# Reading an antibody interface on a SinR family protein

The target was a SinR family protein from Actinomycetes, possibly a single domain of it.

Target sequence: MTAYLVSYDLKAPGKNYDSLIKYLKSHTNWWHHLGSTWVIVTNLSATQLRDGIAEHADDNDKFLVVKSGGIGAWSGFSTEGSEWLRKQL

Starting antibody Fv: VH: QVHLVQSGSELKKPGASVKVSCKASGYTLTDLIIKWVRQAPGQGLEWMGWIDAKEGKLAYAQGFTGRFVFSLDTSVDTAFLEISSLKTEDTGIYYCATELYTTINRGRRIPGGTGVWGRGTLVTVSS VL: QSVLTQPPSASGTPGQSVNISCSGSSSDFPIMHVYWYQQLPGTAPKLLIYRSNKRQSGVPDRFSGSKSDTSASLAISGLRSEDEADYYCATLISANYAMLFGGGTKLTVL

A model of the two together, with the target as the first chain:
């Protein structure tokens, strides 16, 4: 299992937004405490996760998938959100 | 343009092993996800699974988790499918395939659309 | 277990049109994309249609794809003898990166 940071910029979110959210939540574990930024824990590669996101997005939407290096710093999240990051990054 | 060049046909007896090769050109293998698809004589296409060289991840479809092994040699840009303990029902054409890359769309992939296929390797398992 | 169902055969005469259907058993089928492949005799599959209705480069515009919540369709207008082939629909099950193929449709051009 690998943790990835996922961020997107959707030009015109519509019916595809619900399918994208469902897709991201379908992975082994997930964290979503920012607007358009998730941490996804999955057995897929970054390329495959990007491809899965693309199935639920329009051609002019933007997304980035970056593998977690295991080290992060954050502020302003709940205790639960912070403990999740400590365990899963 | 990505091209996949597969090894030639194989004639084997039950119980033997076979190793099918799939050489990528026009792209570095480490940028590809290599997918394997089987087609038994007169039958449809059957998904076997994938291997991702960039992260060293792979997965097998149900029914292919035992005698089937995907591997890579990135030094020669070649993916491999090895089948051990061959059975007559393993007879078929084995394709390697990958995503289509297009320079017209700024290198955009066609996810799930598996647009680049090798010509296939016929494996015949007969007594 | 998800299944894509195609008619086993279809036929038409040169110059006419044919539709090949593909229906999915998954409750997620309405939000999935369908891909279409042509397999000429003795050759590897060739991608025709991706993301349900987009034509791959080099594919004539007489091939088109459409999709509803319950089915997808490949339409071939102006049939030619060289269109005689097996046609497969497919979908990506994106959660595990698995391609699901339909059983194929053998198109005969009479």
């Amino acid at each position: 299992m690998t943790a990835y940071l996922v961020s997107y910029d959707l030009k015109a979110p519509g019916k595809n937004y619900d399918s994208l959210i469902k897709y991201l939540k379908s992975h082994t574990n997930w964290w979503h405490h920012l607007g358009s930024t998730w941490v996804i824990v999955t057995n897929l590669s970054a390329t495959q996760l990007r491809d899965g996101i693309a199935e639920h997005a329009d051609d002019n939407d933007k997304f980035l998938v970056v593998k977690s290096g295991g080290i992060g710093a954050w502020s302003g999240f709940s205790t639960e959100g912070s403990e999740w990051l400590r365990k899963q990054l | 343009q990505v091209h996949l060049v597969q090894s030639g046909s194989e004639l084997k007896k039950p119980g033997a092993s076979v190793k099918v090769s799939c050489k990528a050109s026009g792209y570095t293998l480490t940028d590809l996800i290599i997918k394997w698809v089987r087609q038994a004589p007169g039958q449809g296409l059957e998904w076997m699974g994938w291997i991702d060289a960039k992260e060293g991840k792979l997965a097998y479809a149900q029914g292919f988790t035992g005698r089937f092994v995907f591997s890579l040699d990135t030094s020669v840009d070649t993916a491999f499918l090895e089948i051990s303990s061959l059975k007559t029902e393993d007879t078929g054409i084995y394709y390697c395939a990958t995503e289509l890359y297009t320079t017209i769309n700024r290198g955009r992939r066609i996810p799930g659309g598996t647009g680049v296929w090798g010509r296939g390797t016929l494996v015949t398992v007969s007594s | 277990q998800s299944v894509l169902t195609q008619p086993p055969s279809a036929s038409g005469t040169p110059g006419q049109s044919v539709n090949i259907s593909c229906s999915g058993s998954s409750s997620d089928f309405p939000i999935m994309h369908v891909y279409w492949y042509q397999q000429l005799p003795g050759t590897a599959p060739k991608l025709l249609i991706y993301r349900s209705n987009k034509r791959q480069s080099g594919v004539p515009d007489r091939f088109s794809g459409s999709k509803s919540d319950t089915s997808a369709s490949l339409a071939i207008s102006g049939l030619r003898s060289e269109d005689e082939a097996d046609y497969y629909c497919a979908t990506l099950i994106s959660a595990n990166y698995a391609m699901l193929f339909g059983g194929g449709t053998k198109l005969t051009v009479l």

The site centered on a helix running from A46 to H56, with flanking loops, part of a second helix and nearby strands. Binder residues carry the prefix H: (heavy) or L: (light), target residues carry none, and numbering is sequential along each chain. All structures and effects on binding were computed, and none was tested by experiment. Each variant was compared with the parent, the best design up to that point.

## 1. H:I33 and L:K54

Adding I to F at position H:33 and K to W at position L:54 was predicted to make binding far weaker. H:I33 in CDR-H1 had packed against T47 and Q48, and L:K54 in CDR-L2 had formed a salt bridge with D59. The variant could not be docked reliably, leaving the cause unresolved.

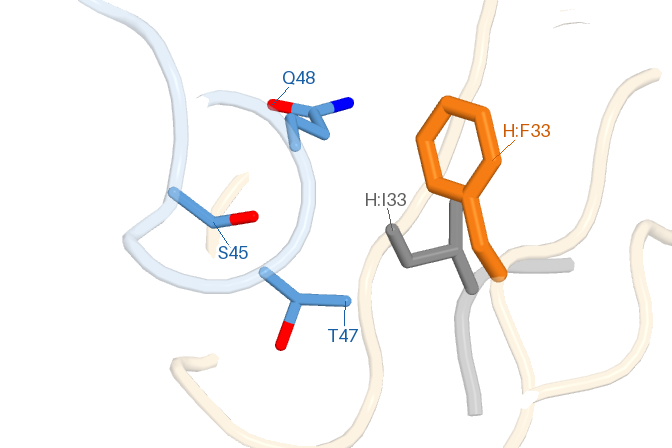
I to F at H:33 near S45, T47 and Q48, with the old side chain gray, the new one orange and target residues blue. Dashes in these pictures mark polar contacts in a single prediction; the discussion ignores those that don't recur across predictions.

## 2. H:R108

R to N at position H:108 strengthened predicted binding, and the variant became the parent. This CDR-H3 arginine had held D59 through a salt bridge and a backbone hydrogen bond, whereas asparagine made no lasting contact. The contacts did not explain the gain.

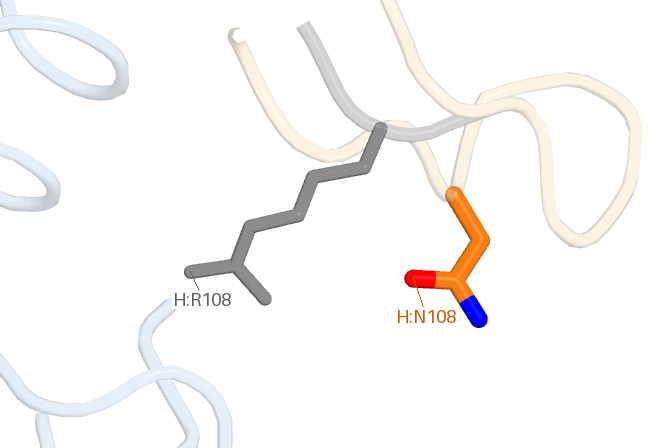
R to N at H:108, with the old binder laid onto the new pose and no target residue close enough to draw.

## 3. L:R51

For R to G at position L:51, the computed verdict was worse binding. Glycine removed this CDR-L2 residue's salt bridge with D59, and H:Y101 lost its hold on D51. A long, positive side chain probably suited this acidic edge.

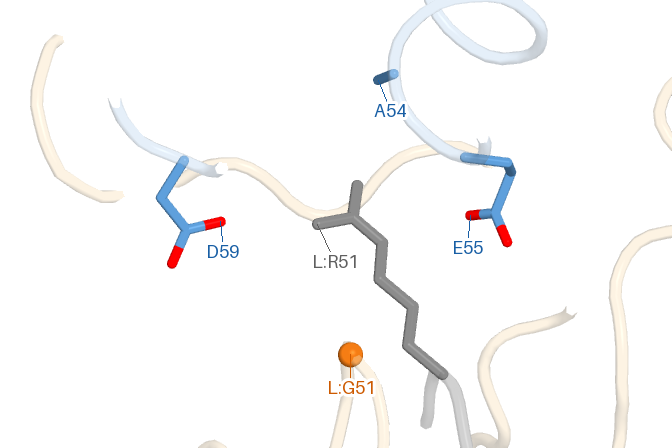
R to G at L:51 near A54, E55 and D59.

## 4. H:E55

Introducing E to F at position H:55 was expected to weaken binding. The CDR-H2 glutamate had hydrogen-bonded to Y4 and the A46 backbone. Phenylalanine only packed against S45 and A46, and H:K57 lost hydrogen bonds too, suggesting that this pocket needed a polar partner.

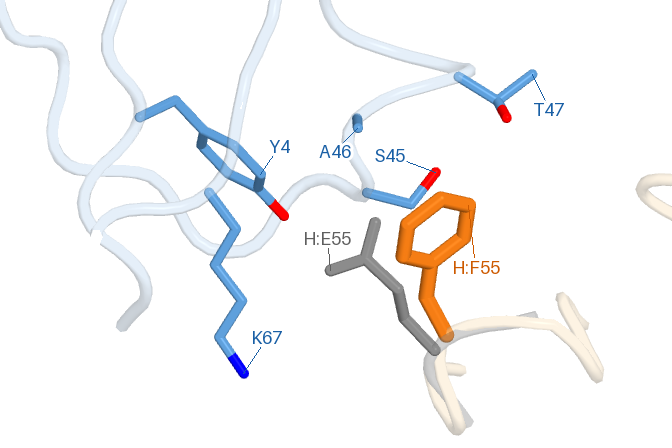
E to F at H:55 near Y4, S45, A46 and K67.

## 5. H:W50 and H:K57

W to I at position H:50 with K to S at position H:57 weakened modeled binding. In CDR-H2, tryptophan had packed on Q48, while lysine had hydrogen-bonded to T2, Y4 and the backbone of N43 and L44. Both replacements merely grazed the target, so lost reach was a plausible cause.

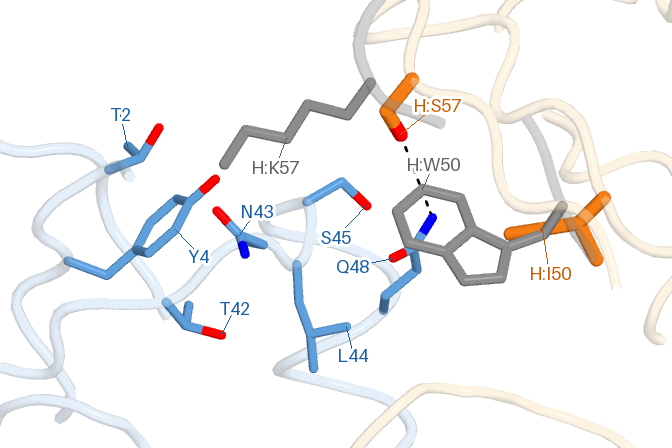
W to I at H:50 and K to S at H:57 near T2, Y4, N43, L44 and Q48.

## 6. H:K54 and L:Y35

For K to E at position H:54 with Y to N at position L:35, the predicted verdict was improved binding, and both were kept. Lysine had only brushed T47; glutamate packed on S45 and A46 and accepted a hydrogen bond from the A46 backbone. Acidic side chains often suit a helix's first turn, where backbone NH groups lie exposed. Nearby, H:E55 traded Y4 for a salt bridge with K67, while L:N35 in CDR-L1 gave up tyrosine's hydrogen bond to E55.

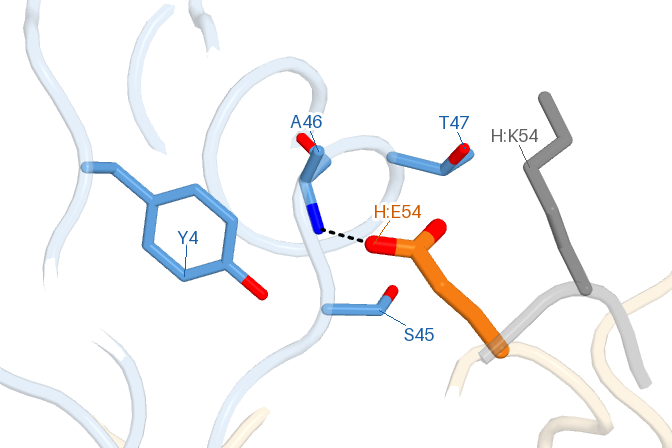
K to E at H:54 near S45, A46 and T47.

## 7. H:G112 and L:I31

Adding G to R at position H:112 and I to M at position L:31 was expected to tighten binding, and both were carried forward. Neither residue at H:112 in CDR-H3 engaged the target steadily, and methionine in CDR-L1 packed on S19 as isoleucine had. L:K54 lost its salt bridge with D59. These contacts left the gain unexplained.

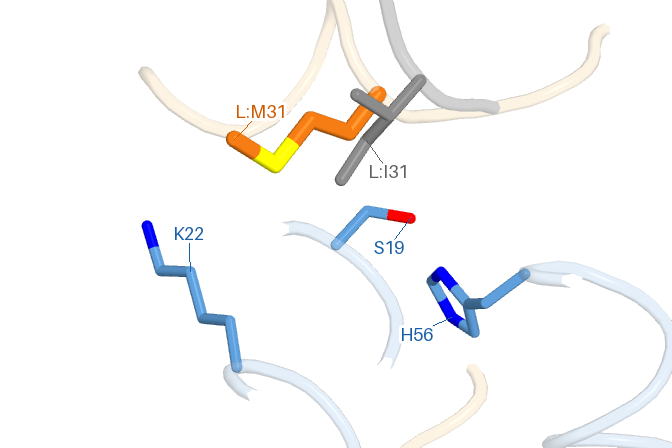
I to M at L:31 near S19, K22 and H56.

## 8. H:W50 and H:E54

W to S at position H:50 with E to T at position H:54 weakened predicted binding. Tryptophan's packing on L44 and Q48 largely vanished, as did glutamate's hydrogen bonds to A46 and T47. H:E55 returned from K67 to Y4. Either shortened side chain could have been responsible.

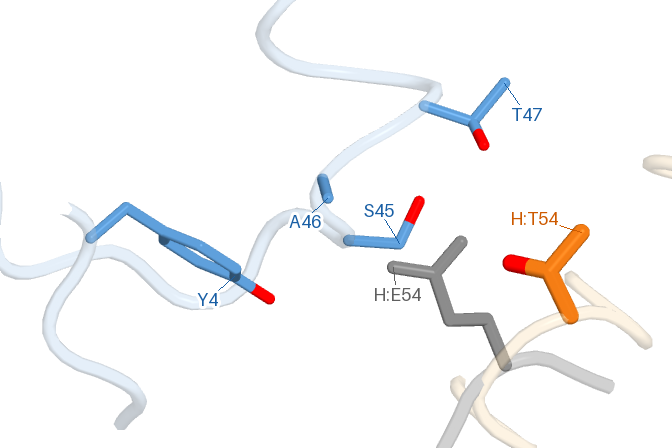
E to T at H:54 near S45, A46 and T47.

## 9. L:N35

For N to Y at position L:35, the computed verdict was steady binding, so asparagine stayed. Tyrosine recovered its hydrogen bond to E55 and packed against it, without evident benefit. This reversion suggested that variant 6 owed its gain mainly to H:E54.

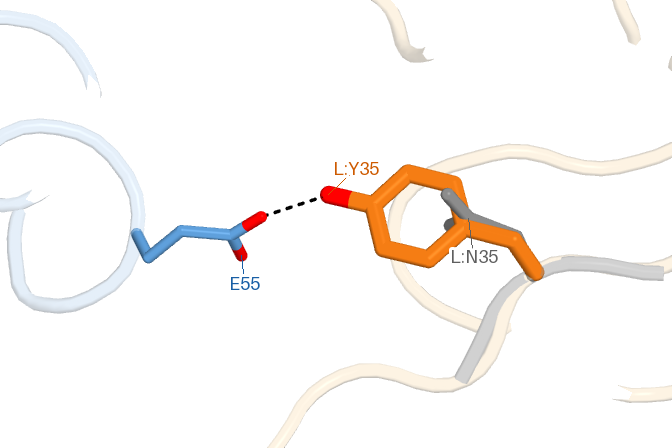
N to Y at L:35 beside E55.

## 10. H:Y101 and L:R51

Combining Y to N at position H:101 with R to I at position L:51 was predicted to make binding far weaker. The CDR-H3 tyrosine had packed on and hydrogen-bonded to D51, and arginine had bonded to the backbone of A54 and A57. Neither replacement kept a stable contact, and H:E99 came near the like-charged D51. Losing two anchors together may explain the large drop.

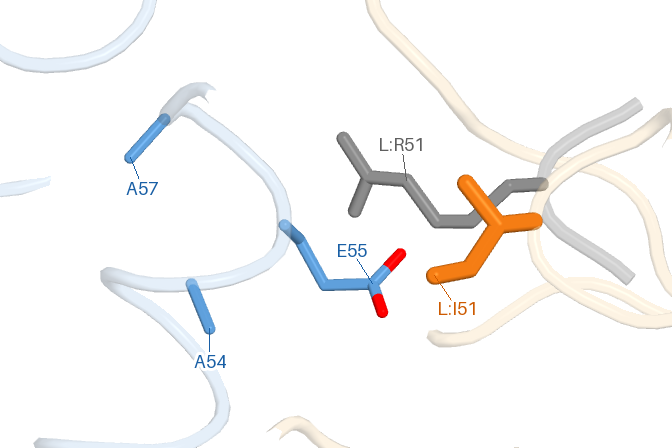
R to I at L:51 near A54, E55 and A57.

## 11. L:Y97

Y to H at position L:97 left modeled binding about unchanged and was not kept. This CDR-L3 tyrosine had packed on Q48 and D51 and hydrogen-bonded to D51. Histidine packed on L44 and Q48 and bonded to Y23, apparently an even exchange, although the salt bridge from L:D28 to K22 also disappeared.

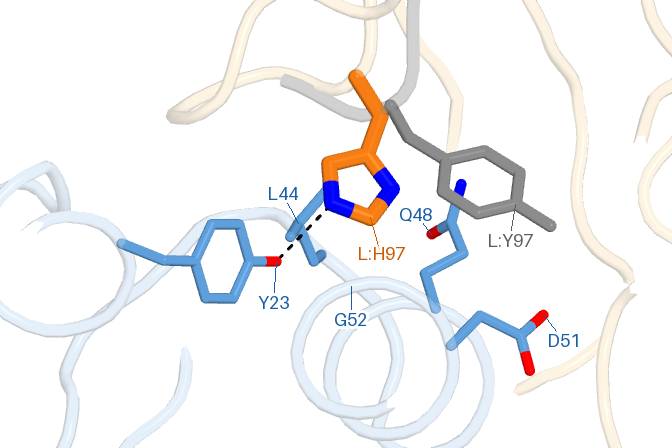
Y to H at L:97 near Y23, L44, Q48 and D51.

## 12. L:D28 and L:S94

For D to Q at position L:28 with S to V at position L:94, the predicted verdict was worse binding. Glutamine in CDR-L1 lost the salt bridge with K22. Valine in CDR-L3 packed on Y23, G52 and E55 but lacked serine's hydrogen bonds to Y23 and H56. Variant 11 had tolerated losing that salt bridge, which hinted that serine mattered more.

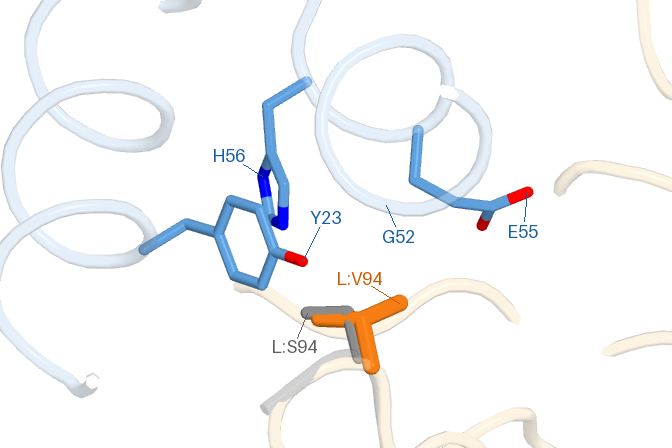
S to V at L:94 near Y23, G52, E55 and H56.

## 13. H:D52 and L:H33

Adding D to L at position H:52 and H to P at position L:33 was expected to make binding far weaker. The CDR-H2 aspartate had hydrogen-bonded to S45, while the CDR-L1 histidine had scarcely reached E55. No trustworthy binding arrangement emerged. Leucine's inability to make that bond, or loop distortion by proline, could have been the cause.

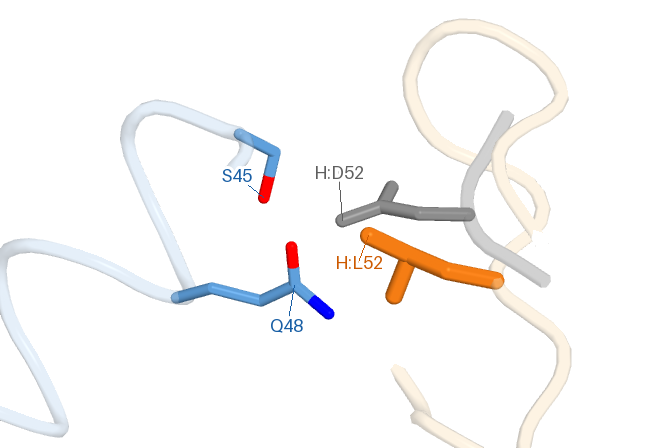
D to L at H:52 near S45 and Q48.

## 14. H:I33

I to D at position H:33 weakened predicted binding. Isoleucine had packed on T47 and Q48, but aspartate only skimmed Q48, and H:E54 lost its grip on S45 and A46. A short, charged group probably fitted this packing site poorly.

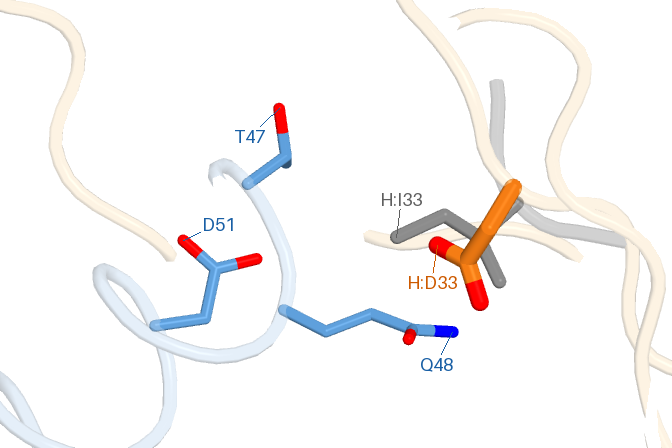
I to D at H:33 near T47, Q48 and D51.

## 15. L:L92

For L to M at position L:92, the modeled verdict was steady binding, and leucine remained. Both packed against E55 from CDR-L3, as might be expected of similarly sized nonpolar side chains.

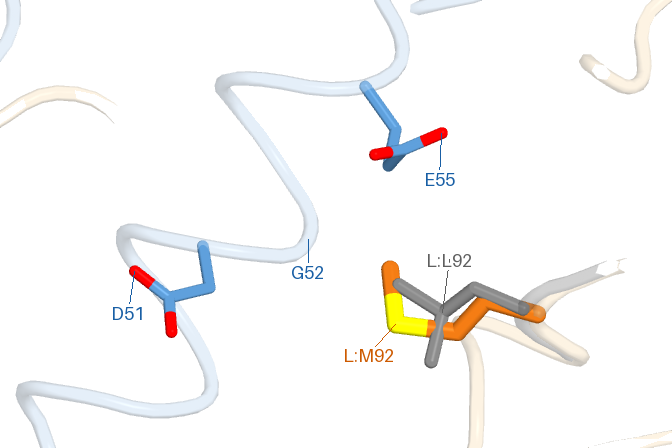
L to M at L:92 near D51, G52 and E55.

## 16. L:L92 and L:S94

Introducing L to Y at position L:92 and S to R at position L:94 was predicted to weaken binding. Tyrosine lost most of leucine's packing on E55. Arginine gained a salt bridge with E55, but the hydrogen bonds to Y23 and H56 went, along with the L:D28 bridge to K22. As in variant 12, a small polar residue seemed preferable at L:94, though neither variant isolated it.

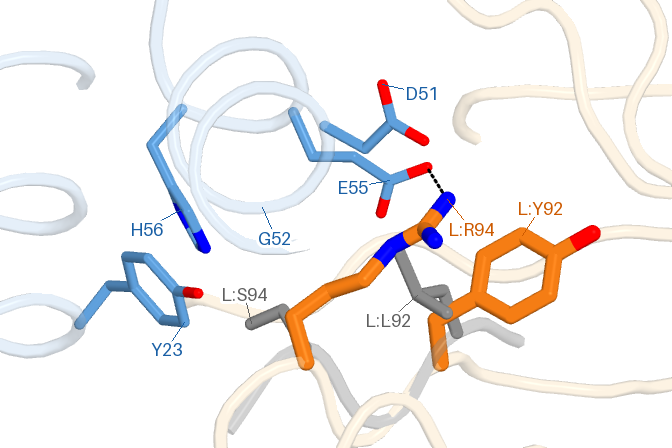
L to Y at L:92 and S to R at L:94 near Y23, G52, E55 and H56.

## 17. H:R109

R to F at position H:109 left predicted binding essentially unchanged and was not adopted. The CDR-H3 arginine had sat near the like-charged R50, which phenylalanine hardly contacted. Any relief from repulsion may have been offset by H:I110 losing its packing on D59.

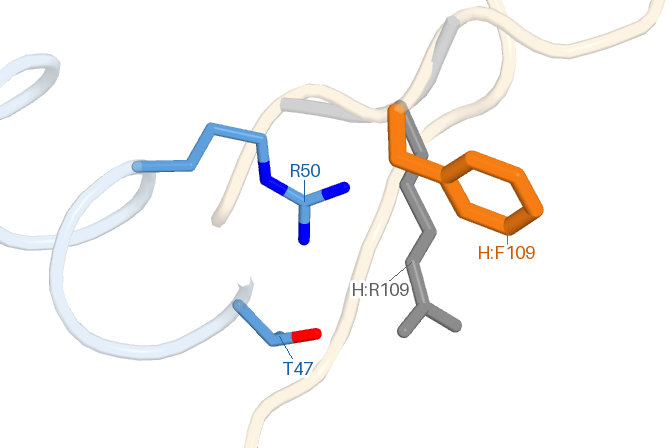
R to F at H:109 near T47 and R50.

## 18. H:R112

For R to D at position H:112, the computed verdict was worse binding. Neither side chain made a persistent target contact, but H:E99 ended up close to D51. Extra negative charge facing an acidic surface was a possible, indirect cause.

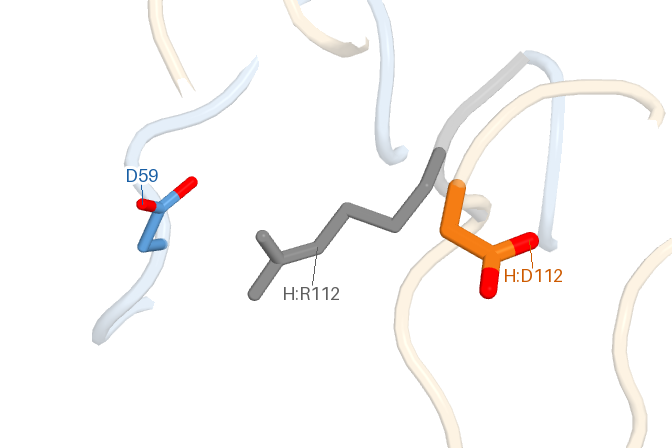
R to D at H:112 near D59.

## What the target wanted from a binder

The best design was variant 7, with E at H:54, N at H:108, R at H:112, M at L:31 and N at L:35. Its predicted binding was far better than that of the start, with moderate confidence in the interface.

Final design: VH: QVHLVQSGSELKKPGASVKVSCKASGYTLTDLIIKWVRQAPGQGLEWMGWIDAEEGKLAYAQGFTGRFVFSLDTSVDTAFLEISSLKTEDTGIYYCATELYTTINRGNRIPRGTGVWGRGTLVTVSS VL: QSVLTQPPSASGTPGQSVNISCSGSSSDFPMMHVNWYQQLPGTAPKLLIYRSNKRQSGVPDRFSGSKSDTSASLAISGLRSEDEADYYCATLISANYAMLFGGGTKLTVL

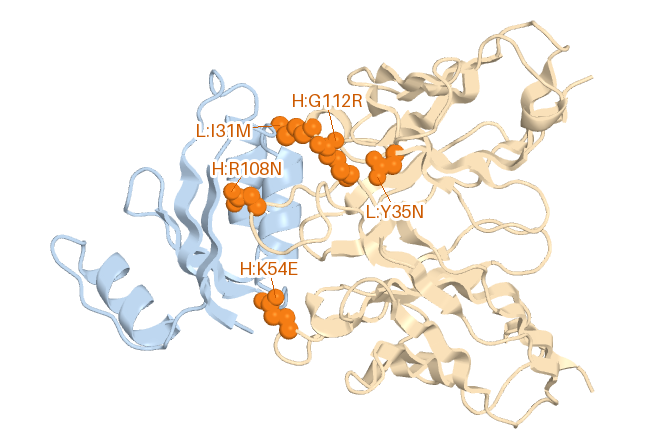
The final complex, with the target pale blue, the binder pale orange and side chains that differ from the start as orange spheres.

Around the start of the central helix, the predictions favored polar side chains with enough reach: glutamate at H:54 for A46 and T47, and glutamate at H:55 for K67 or Y4. They also favored nonpolar packing from H:I33 on T47 and Q48, and arginine at L:51 toward A54, A57 and D59. Paired mutations gave less direct support for H:W50 on L44 and Q48, H:D52 on S45, H:K57 along the N43 to S45 loop, H:Y101 on D51, and L:S94 at Y23 and H56.

Positions L:35, L:92, L:97 and H:109 each tolerated an alternative, and asparagine was preferred to arginine at H:108 despite a lost salt bridge. The predictions argued against aspartate at H:33 or H:112, phenylalanine at H:55, and shortening the side chains that anchored the helix and its flanking loops.